The binder covered a patch of strands, loops and one helix on a DUF2750 domain-containing protein from Pseudomonas. Leucine and valine side chains lay there among glutamates and lysines, beside a strand whose backbone was open to hydrogen bonding.

Target sequence: MNQKKLSGVAALSDTERAEYFVRKVADFEELWGGFENGWLQLEDKDNKKIIPFWPEEIFVQNYINENKVNASPRRIEISHFLEKWIPGMTKDDVKVLIFPIKESQGVLVTPNELADQLKEELEQYE

The starting design was a 114-residue nanobody: QVQLVESGGGLVQAEGSLRLSCLVSGDISSVRAMGWYRQAPGKQREFVARIFGDDLLLYADSVRGRFTISKDNSKKTLYLQMGSLQPEDTAVYYCRLTSSDDYWGQGTQVTVSS

Predicted structure:
């Protein structure tokens, strides 16, 4: 990974980064979160949990470094995400934040909305 | 440019509370995130809490449930409500504002006695 990749993605809108995310996660069959003694999470004003995800290790590492958060990148396989994470987050009323960066918060979606987008993208490889 | 001034620090007994303020001056139209960091003597500066826009909050695990970040856009002020304070919370607390550049305040001392 290099600085050109970080700069190129930072120039995208939140919606464009979300589209990039879906394509890359479906293509690489993996996504990334931050982890230390639990997965990196945010909250909304009502204290509802929100979990951020990134398409590649370099992006979550950059987020961690710029925010000085005590976490490390951790990979999640797409099949495990769809089979375990999506149902679990849905049950717990947890939302997903797609691809936040330093200056922009990313796209907030429900787990099922993300799952539908990923499944649709994966069908293009059949 | 942008200036940040922290206030509200001081000496408090364990289990006590403090509210920190960070007054922002200058053009904040491009601000995306604001946050609090702290540095204890001999340690690296560490993350405490951050707010993205108006409604996405991030807390360090060590303060979740005890500290609340909030802001008042009309007063250009960021707050950190600190409750259930412990001696380990003793540090200089810094306000940070993220836009195209990073801005930091000068810090305010919080000392928690046992």
């Amino acid at each position: 990974m290099n600085q050109k990749k970080l700069s190129g993605v930072a120039a995208l809108s939140d919606t464009e980064r979300a589209e990039y995310f879906v394509r890359k996660v479906a293509d690489f069959e993996e996504l990334w979160g931050g982890f230390e003694n639990g997965w990196l999470q945010l909250e909304d004003k009502d204290n509802k949990k929100i979990i951020p995800f990134w398409p590649e290790e370099i992006f979550v590492q950059n987020y961690i470094n710029e925010n000085k958060v005590n976490a490390s990148p951790r990979r999640i396989e797409i099949s495990h995400f769809l089979e375990k994470w999506i149902p679990g987050m849905t049950k717990d009323d947890v939302k997903v934040l797609i691809f936040p960066i330093k200056e922009s918060q990313g796209v907030l979606v429900t787990p099922n909305e993300l799952a539908d987008q990923l499944k649709e993208e994966l069908e293009q490889y059949e | 440019q942008v200036q940040l001034v922290e206030s509200g620090g001081g000496l408090v007994q364990a289990e006590g509370s403090l509210r920190l303020s960070c007054l922002v001056s200058g053009d904040i139209s491009s601000v995306r995130a604001m946050g609090w960091y702290r540095q204890a003597p001999g340690k690296q500066r560490e993350f405490v809490a951050r707010i993205f826009g108006d409604d996405l909050l991030l807390y360090a695990d060590s303060v979740r449930g005890r500290f609340t970040i909030s802001k008042d856009n009309s007063k250009k002020t960021l707050y950190l409500q600190m409750g259930s304070l412990q001696p380990e919370d003793t540090a200089v607390y810094y306000c940070r504002l993220t836009s195209s550049d990073d801005y930091w305040g000068q810090g305010t001392q919080v000392t928690v006695s046992s």

All structures and outcomes here were predicted rather than measured, and real binding may differ. Numbering runs sequentially along each chain and follows no antibody scheme.

At the start, the binder's CDR2 loop laid Phe52, Leu56 and Leu58 against target leucines, while Leu57 paired its backbone with target Glu43. The binder's Tyr37, Arg50 and Arg96 hydrogen-bonded to the helix, and its Arg32 and Asp102 reached the target loop bearing Lys102 and Glu103.

The first mutant changed the binder's arginine 32 to tyrosine, and computed binding stayed about level. Arginine had touched target Glu103 and hydrogen-bonded to its backbone, whereas tyrosine rested against both Lys102 and Glu103. Contacts with target Tyr63 and Lys45 were lost elsewhere, perhaps offsetting any gain. The starting design remained the current lead.

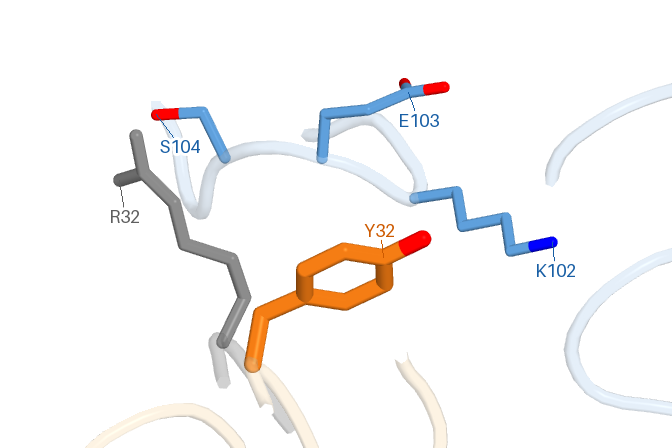
Arginine 32 to tyrosine beside target Lys102, Glu103 and Ser104, with the old side chain gray, the new one orange and target residues blue. Only one of the repeated predictions is pictured each time, with dashes for its possible hydrogen bonds; the text goes by what most predictions agree on, which may be fewer bonds.

With arginine 32 to glycine and arginine 50 to lysine together, the modelled interface deteriorated. The arginines had hydrogen-bonded to target Glu103 and Asn67, respectively. The mutant could not be placed reliably, and neither mutation could be blamed alone.

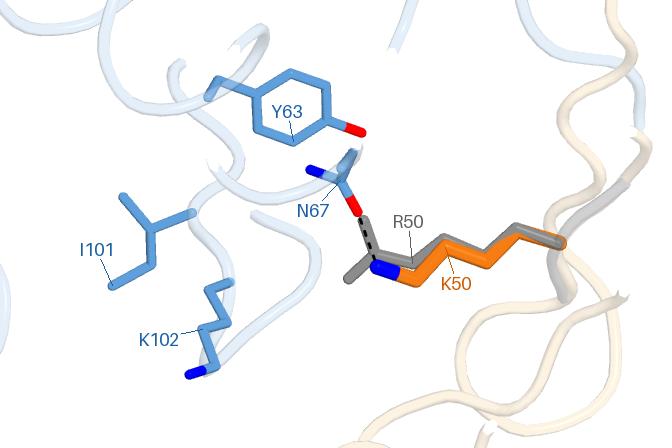
Arginine 50 to lysine near target Tyr63, Asn67 and Lys102.

Changing aspartate 55 to threonine in CDR2 sent computed binding down. Aspartate had lain against target Lys45, where its negative charge may have helped, but threonine's position was too uncertain to interpret.

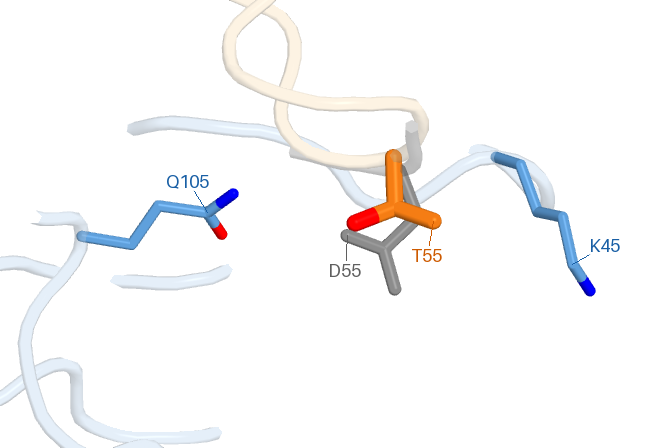
Aspartate 55 to threonine with target Lys45 and Gln105.

Leucine 58 to asparagine made the modelled interface deteriorate. This CDR2 leucine had nestled against target Leu40 and Leu42, probably poor partners for a polar amide. No dependable binding arrangement emerged.

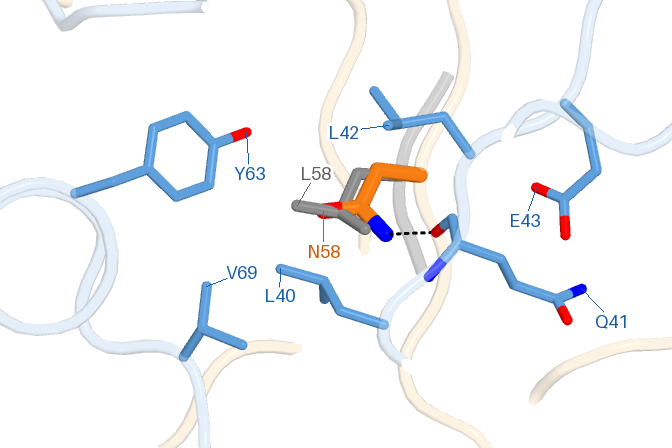
Leucine 58 to asparagine near target Leu40, Leu42 and Val69.

After isoleucine 28 to valine, computed binding went up sharply. Neither residue at this CDR1 position touched the target consistently, so contacts did not explain the gain. The smaller side chain may have let the loop settle differently. This mutant became the current lead.

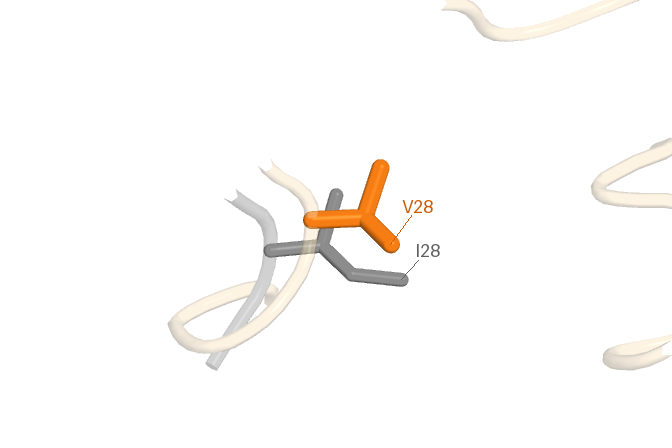
Isoleucine 28 to valine, with no target residue close enough to draw.

Aspartate 55 to threonine was repeated on the Val28 design, and the modelled interface deteriorated severely. It again removed an acid lying against target Lys45, and left no trustworthy structure to inspect.

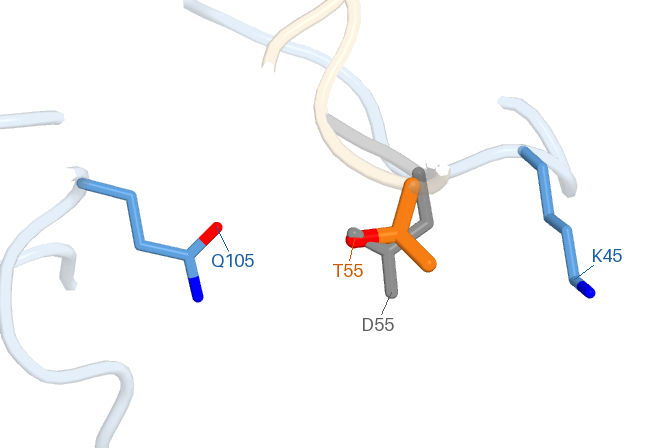
Aspartate 55 to threonine beside target Lys45 and Gln105.

Pairing arginine 32 to glycine with aspartate 102 to serine drove computed binding far down. Arginine had leaned on target Glu103, and the CDR3 aspartate had only grazed target Lys102. Neither replacement held a lasting contact. Releasing that target loop apparently outweighed a new hydrogen bond from binder Arg50 to target Tyr63, though each mutation's share was unknown.

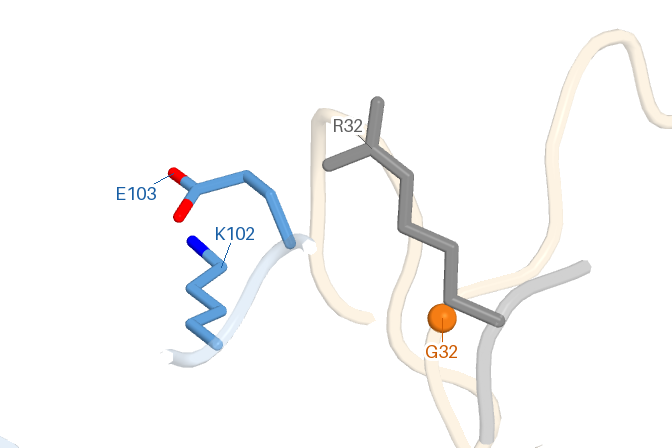
Arginine 32 to glycine near target Lys102 and Glu103.

The next mutant combined serine 30 to asparagine in CDR1 with aspartate 101 to arginine in CDR3, and the modelled interface improved. Neither position engaged the target steadily before or after, leaving the cause unclear. Both mutations were carried forward.

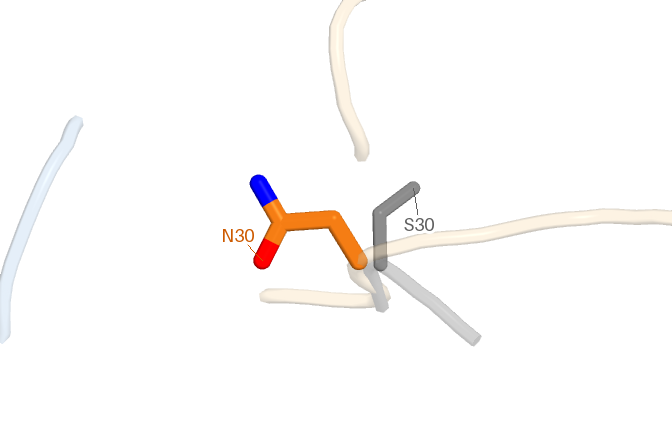
Serine 30 to asparagine, with no target residue within drawing range.

When arginine 32 to tyrosine was tried in this background, computed binding went up. Here arginine had merely touched target Glu103, without the hydrogen bond seen at the start, and tyrosine again spanned Lys102 and Glu103. The ring's broader contact may have paid off because there was less to lose. Tyr32 joined the current lead.

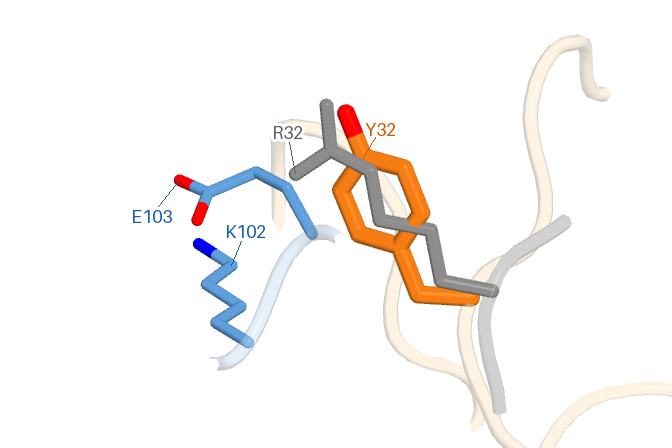
Arginine 32 to tyrosine with target Lys102 and Glu103.

Phenylalanine 52 to tyrosine caused the modelled interface to deteriorate. Phenylalanine had sat against target Leu42, Asn67 and Gln105. Tyrosine stayed against Leu42 and Gln105 and hydrogen-bonded to target Tyr63 and Asn67. Elsewhere, binder Arg50 gained a salt bridge to target Glu66, while binder Arg96 approached the similarly charged target Lys68. That repulsion, or the cost of stripping water from the hydroxyl, may have outweighed the new bonds.

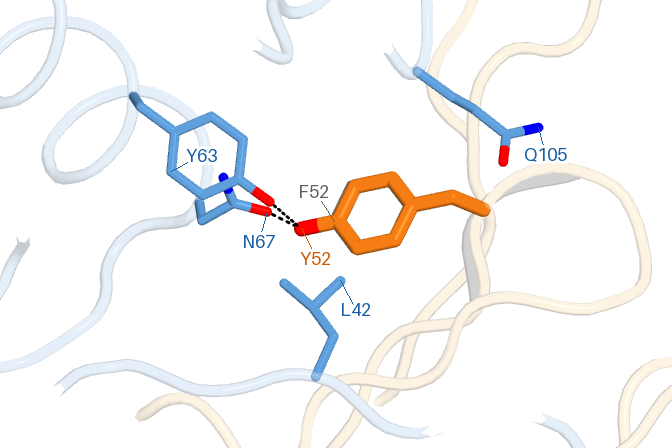
Phenylalanine 52 to tyrosine among target Leu42, Tyr63, Asn67 and Gln105.

With leucine 56 to glutamate, computed binding went down steeply. Leucine had covered target Leu42 and Gln105, and putting a charge against that partly nonpolar surface was probably costly. The prediction settled on no convincing complex.

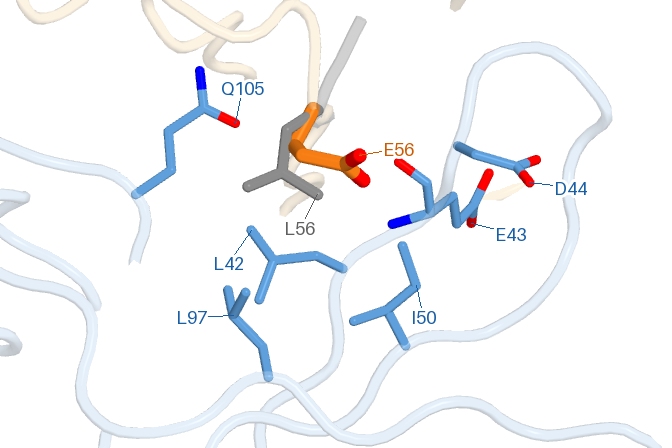
Leucine 56 to glutamate, overlaid on the earlier design's pose, near target Leu42, Leu97 and Gln105.

Leucine 58 to proline produced a large deterioration in the modelled interface, and the binder's placement became uncertain. Proline lacks the reach that had brought leucine to target Leu40 and Leu42, and it may also have distorted the neighbouring backbone pairing.

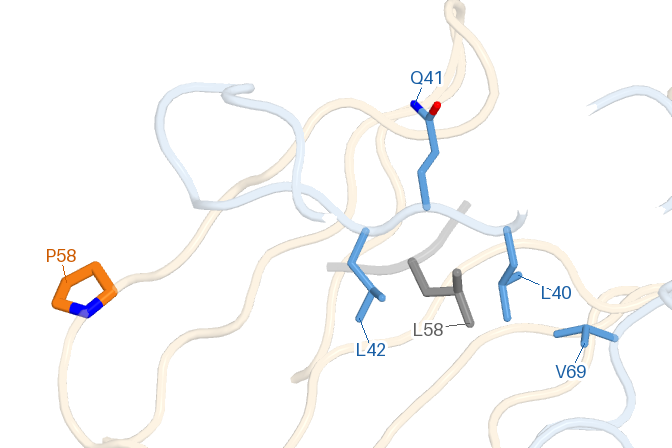
Leucine 58 to proline, superposed on the earlier design's pose, with target Leu40, Leu42 and Val69.

Exchanging leucine 58 to isoleucine took computed binding far down. No reliable structure showed what became of the contacts with target Leu40 and Leu42. Because isoleucine has the same size but branches nearer the backbone, the result suggested that shape mattered as well as hydrophobicity.

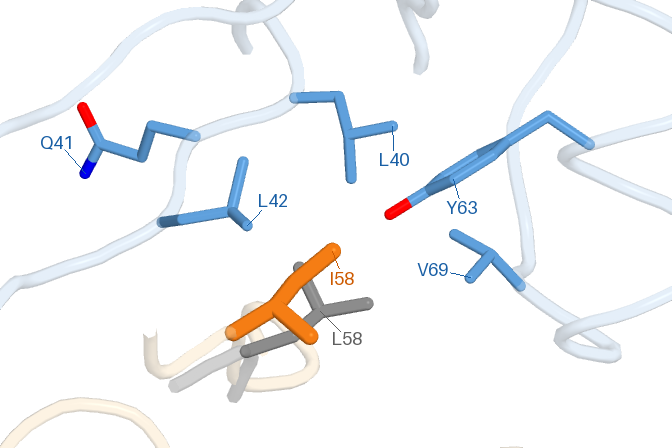
Leucine 58 to isoleucine beside target Leu40, Leu42 and Tyr63.

Reverting arginine 101 to aspartate left the modelled interface essentially as good as before. Neither residue held a target contact, although binder Asp102 no longer sat near the like charge of target Glu66. This hinted that Asn30 mattered more in the earlier pair, but Tyr32 had since changed the background. The current lead kept Arg101.

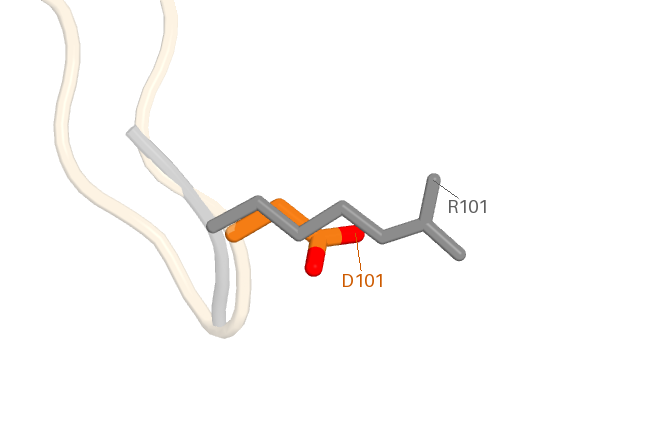
Arginine 101 to aspartate, with no target residue near enough to show.

For leucine 58 to valine, computed binding went down heavily, with no well-defined complex. Shorter than leucine and branched like isoleucine, valine probably could not reproduce the fit against target Leu40 and Leu42.

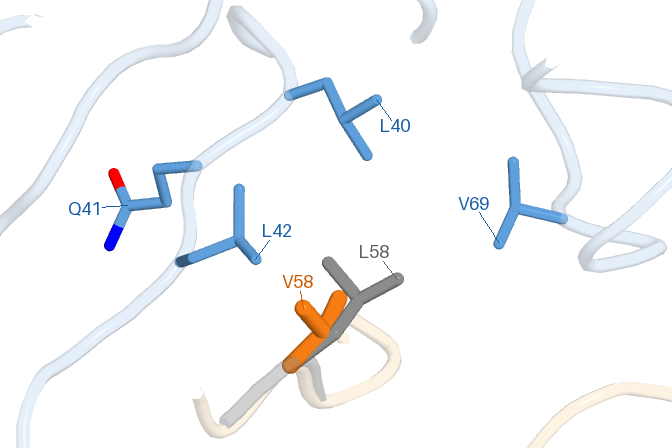
Leucine 58 to valine, placed on the earlier design's pose, near target Leu40, Leu42 and Val69.

When arginine 50 to histidine accompanied leucine 58 to valine, the modelled interface deteriorated greatly. Arginine had hydrogen-bonded to target Asn67 and leucine had met target Leu40 and Leu42, but the new contacts could not be trusted. Valine alone had already been very damaging, so this said little about histidine.

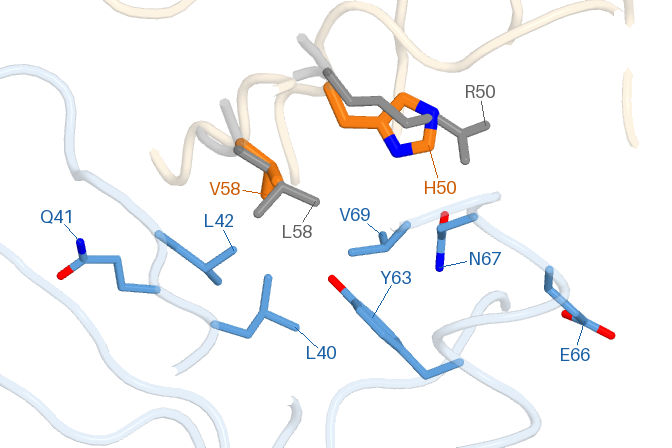
Leucine 58 to valine and arginine 50 to histidine with target Leu40, Leu42, Glu66 and Asn67.

Leucine 57 to asparagine plus tyrosine 59 to lysine, both in CDR2, barely moved computed binding. Position 57 kept its backbone hydrogen bond with target Glu43, and lysine replaced tyrosine's packing on that glutamate with a salt bridge. Further contacts appeared with target Asp44, Glu66 and Asn67, yet brought no net benefit, and the pair was not kept.

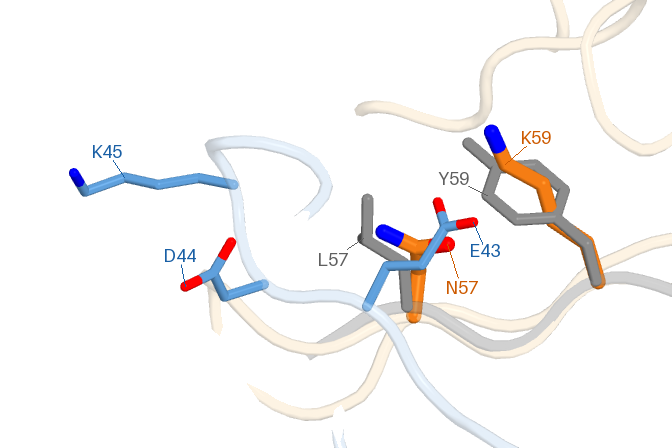
Leucine 57 to asparagine and tyrosine 59 to lysine along target Glu43, Asp44 and Lys45.

After leucine 57 to valine, computed binding held roughly steady. The bond to target Glu43 persisted, and because it joined two backbones, the side chain probably mattered little. Added contacts with target Asp44, Lys45 and Glu66 made no evident difference, and the current lead retained leucine.

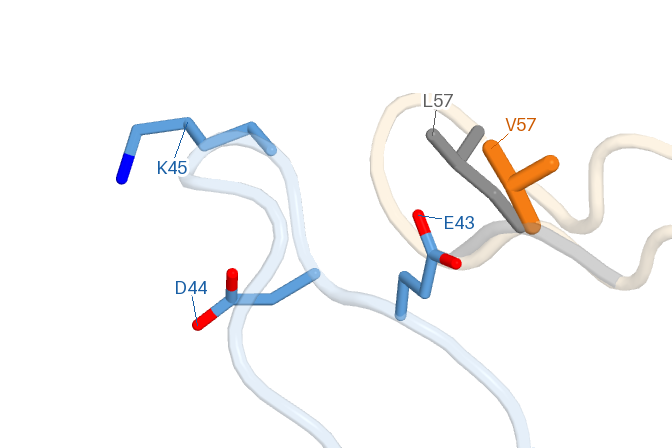
Leucine 57 to valine beside target Glu43, Asp44 and Lys45.

Aspartate 55 to threonine was then made on the current lead, and the modelled interface improved. Aspartate's contact with target Lys45 gave way to a hydrogen bond from threonine to target Gln105. Binder Arg50 also formed a salt bridge with target Glu66, and binder Leu58 reached target Asn67, though both contacts had appeared before without a gain. Since this mutation had twice been harmful, its benefit probably depended on some combination of the binder's Asn30, Tyr32 and Arg101, all added since. It was kept.

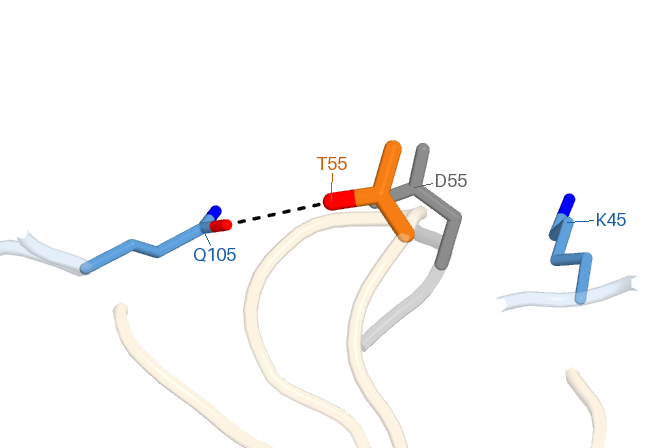
Aspartate 55 to threonine near target Lys45 and Gln105.

That mutant was the best design overall, carrying Val28, Asn30, Tyr32, Thr55 and Arg101. Its interface was predicted with confidence, and its computed binding stood far above that of the start.

Final sequence: QVQLVESGGGLVQAEGSLRLSCLVSGDVSNVYAMGWYRQAPGKQREFVARIFGDTLLLYADSVRGRFTISKDNSKKTLYLQMGSLQPEDTAVYYCRLTSSRDYWGQGTQVTVSS

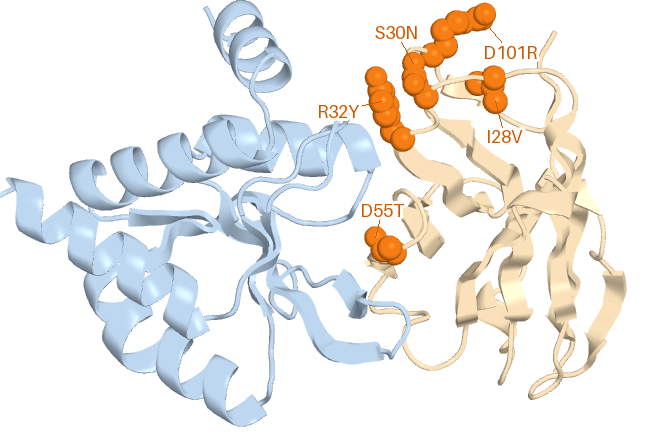
The whole final complex, with the target pale blue, the binder pale orange and side chains that differ from the start as orange spheres.

The predictions favored a binder whose CDR2 fitted nonpolar side chains to the target's leucines: Leu58 on Leu40 and Leu42, Phe52 on Leu42, and Leu56 on Leu97. Binder position 57 supplied a backbone bond to target Glu43 and tolerated other side chains. Around this core, the binder's Tyr37, Arg50 and Arg96 made polar contacts with target Glu66 and Asn67, and its Arg64 paired with target Glu43, though none was tested alone. In the later backgrounds only, the predictions preferred tyrosine at binder position 32 and a small hydrogen-bonding threonine at 55. They also strongly favored binder Val28, which made no steady contact.

They disfavored every replacement tried for binder Leu58, a negative charge at 56, an added hydroxyl at 52, and both combinations containing glycine at 32. Extra polar contacts were no guarantee of better computed binding, and the most consistent preference was to leave the nonpolar core intact.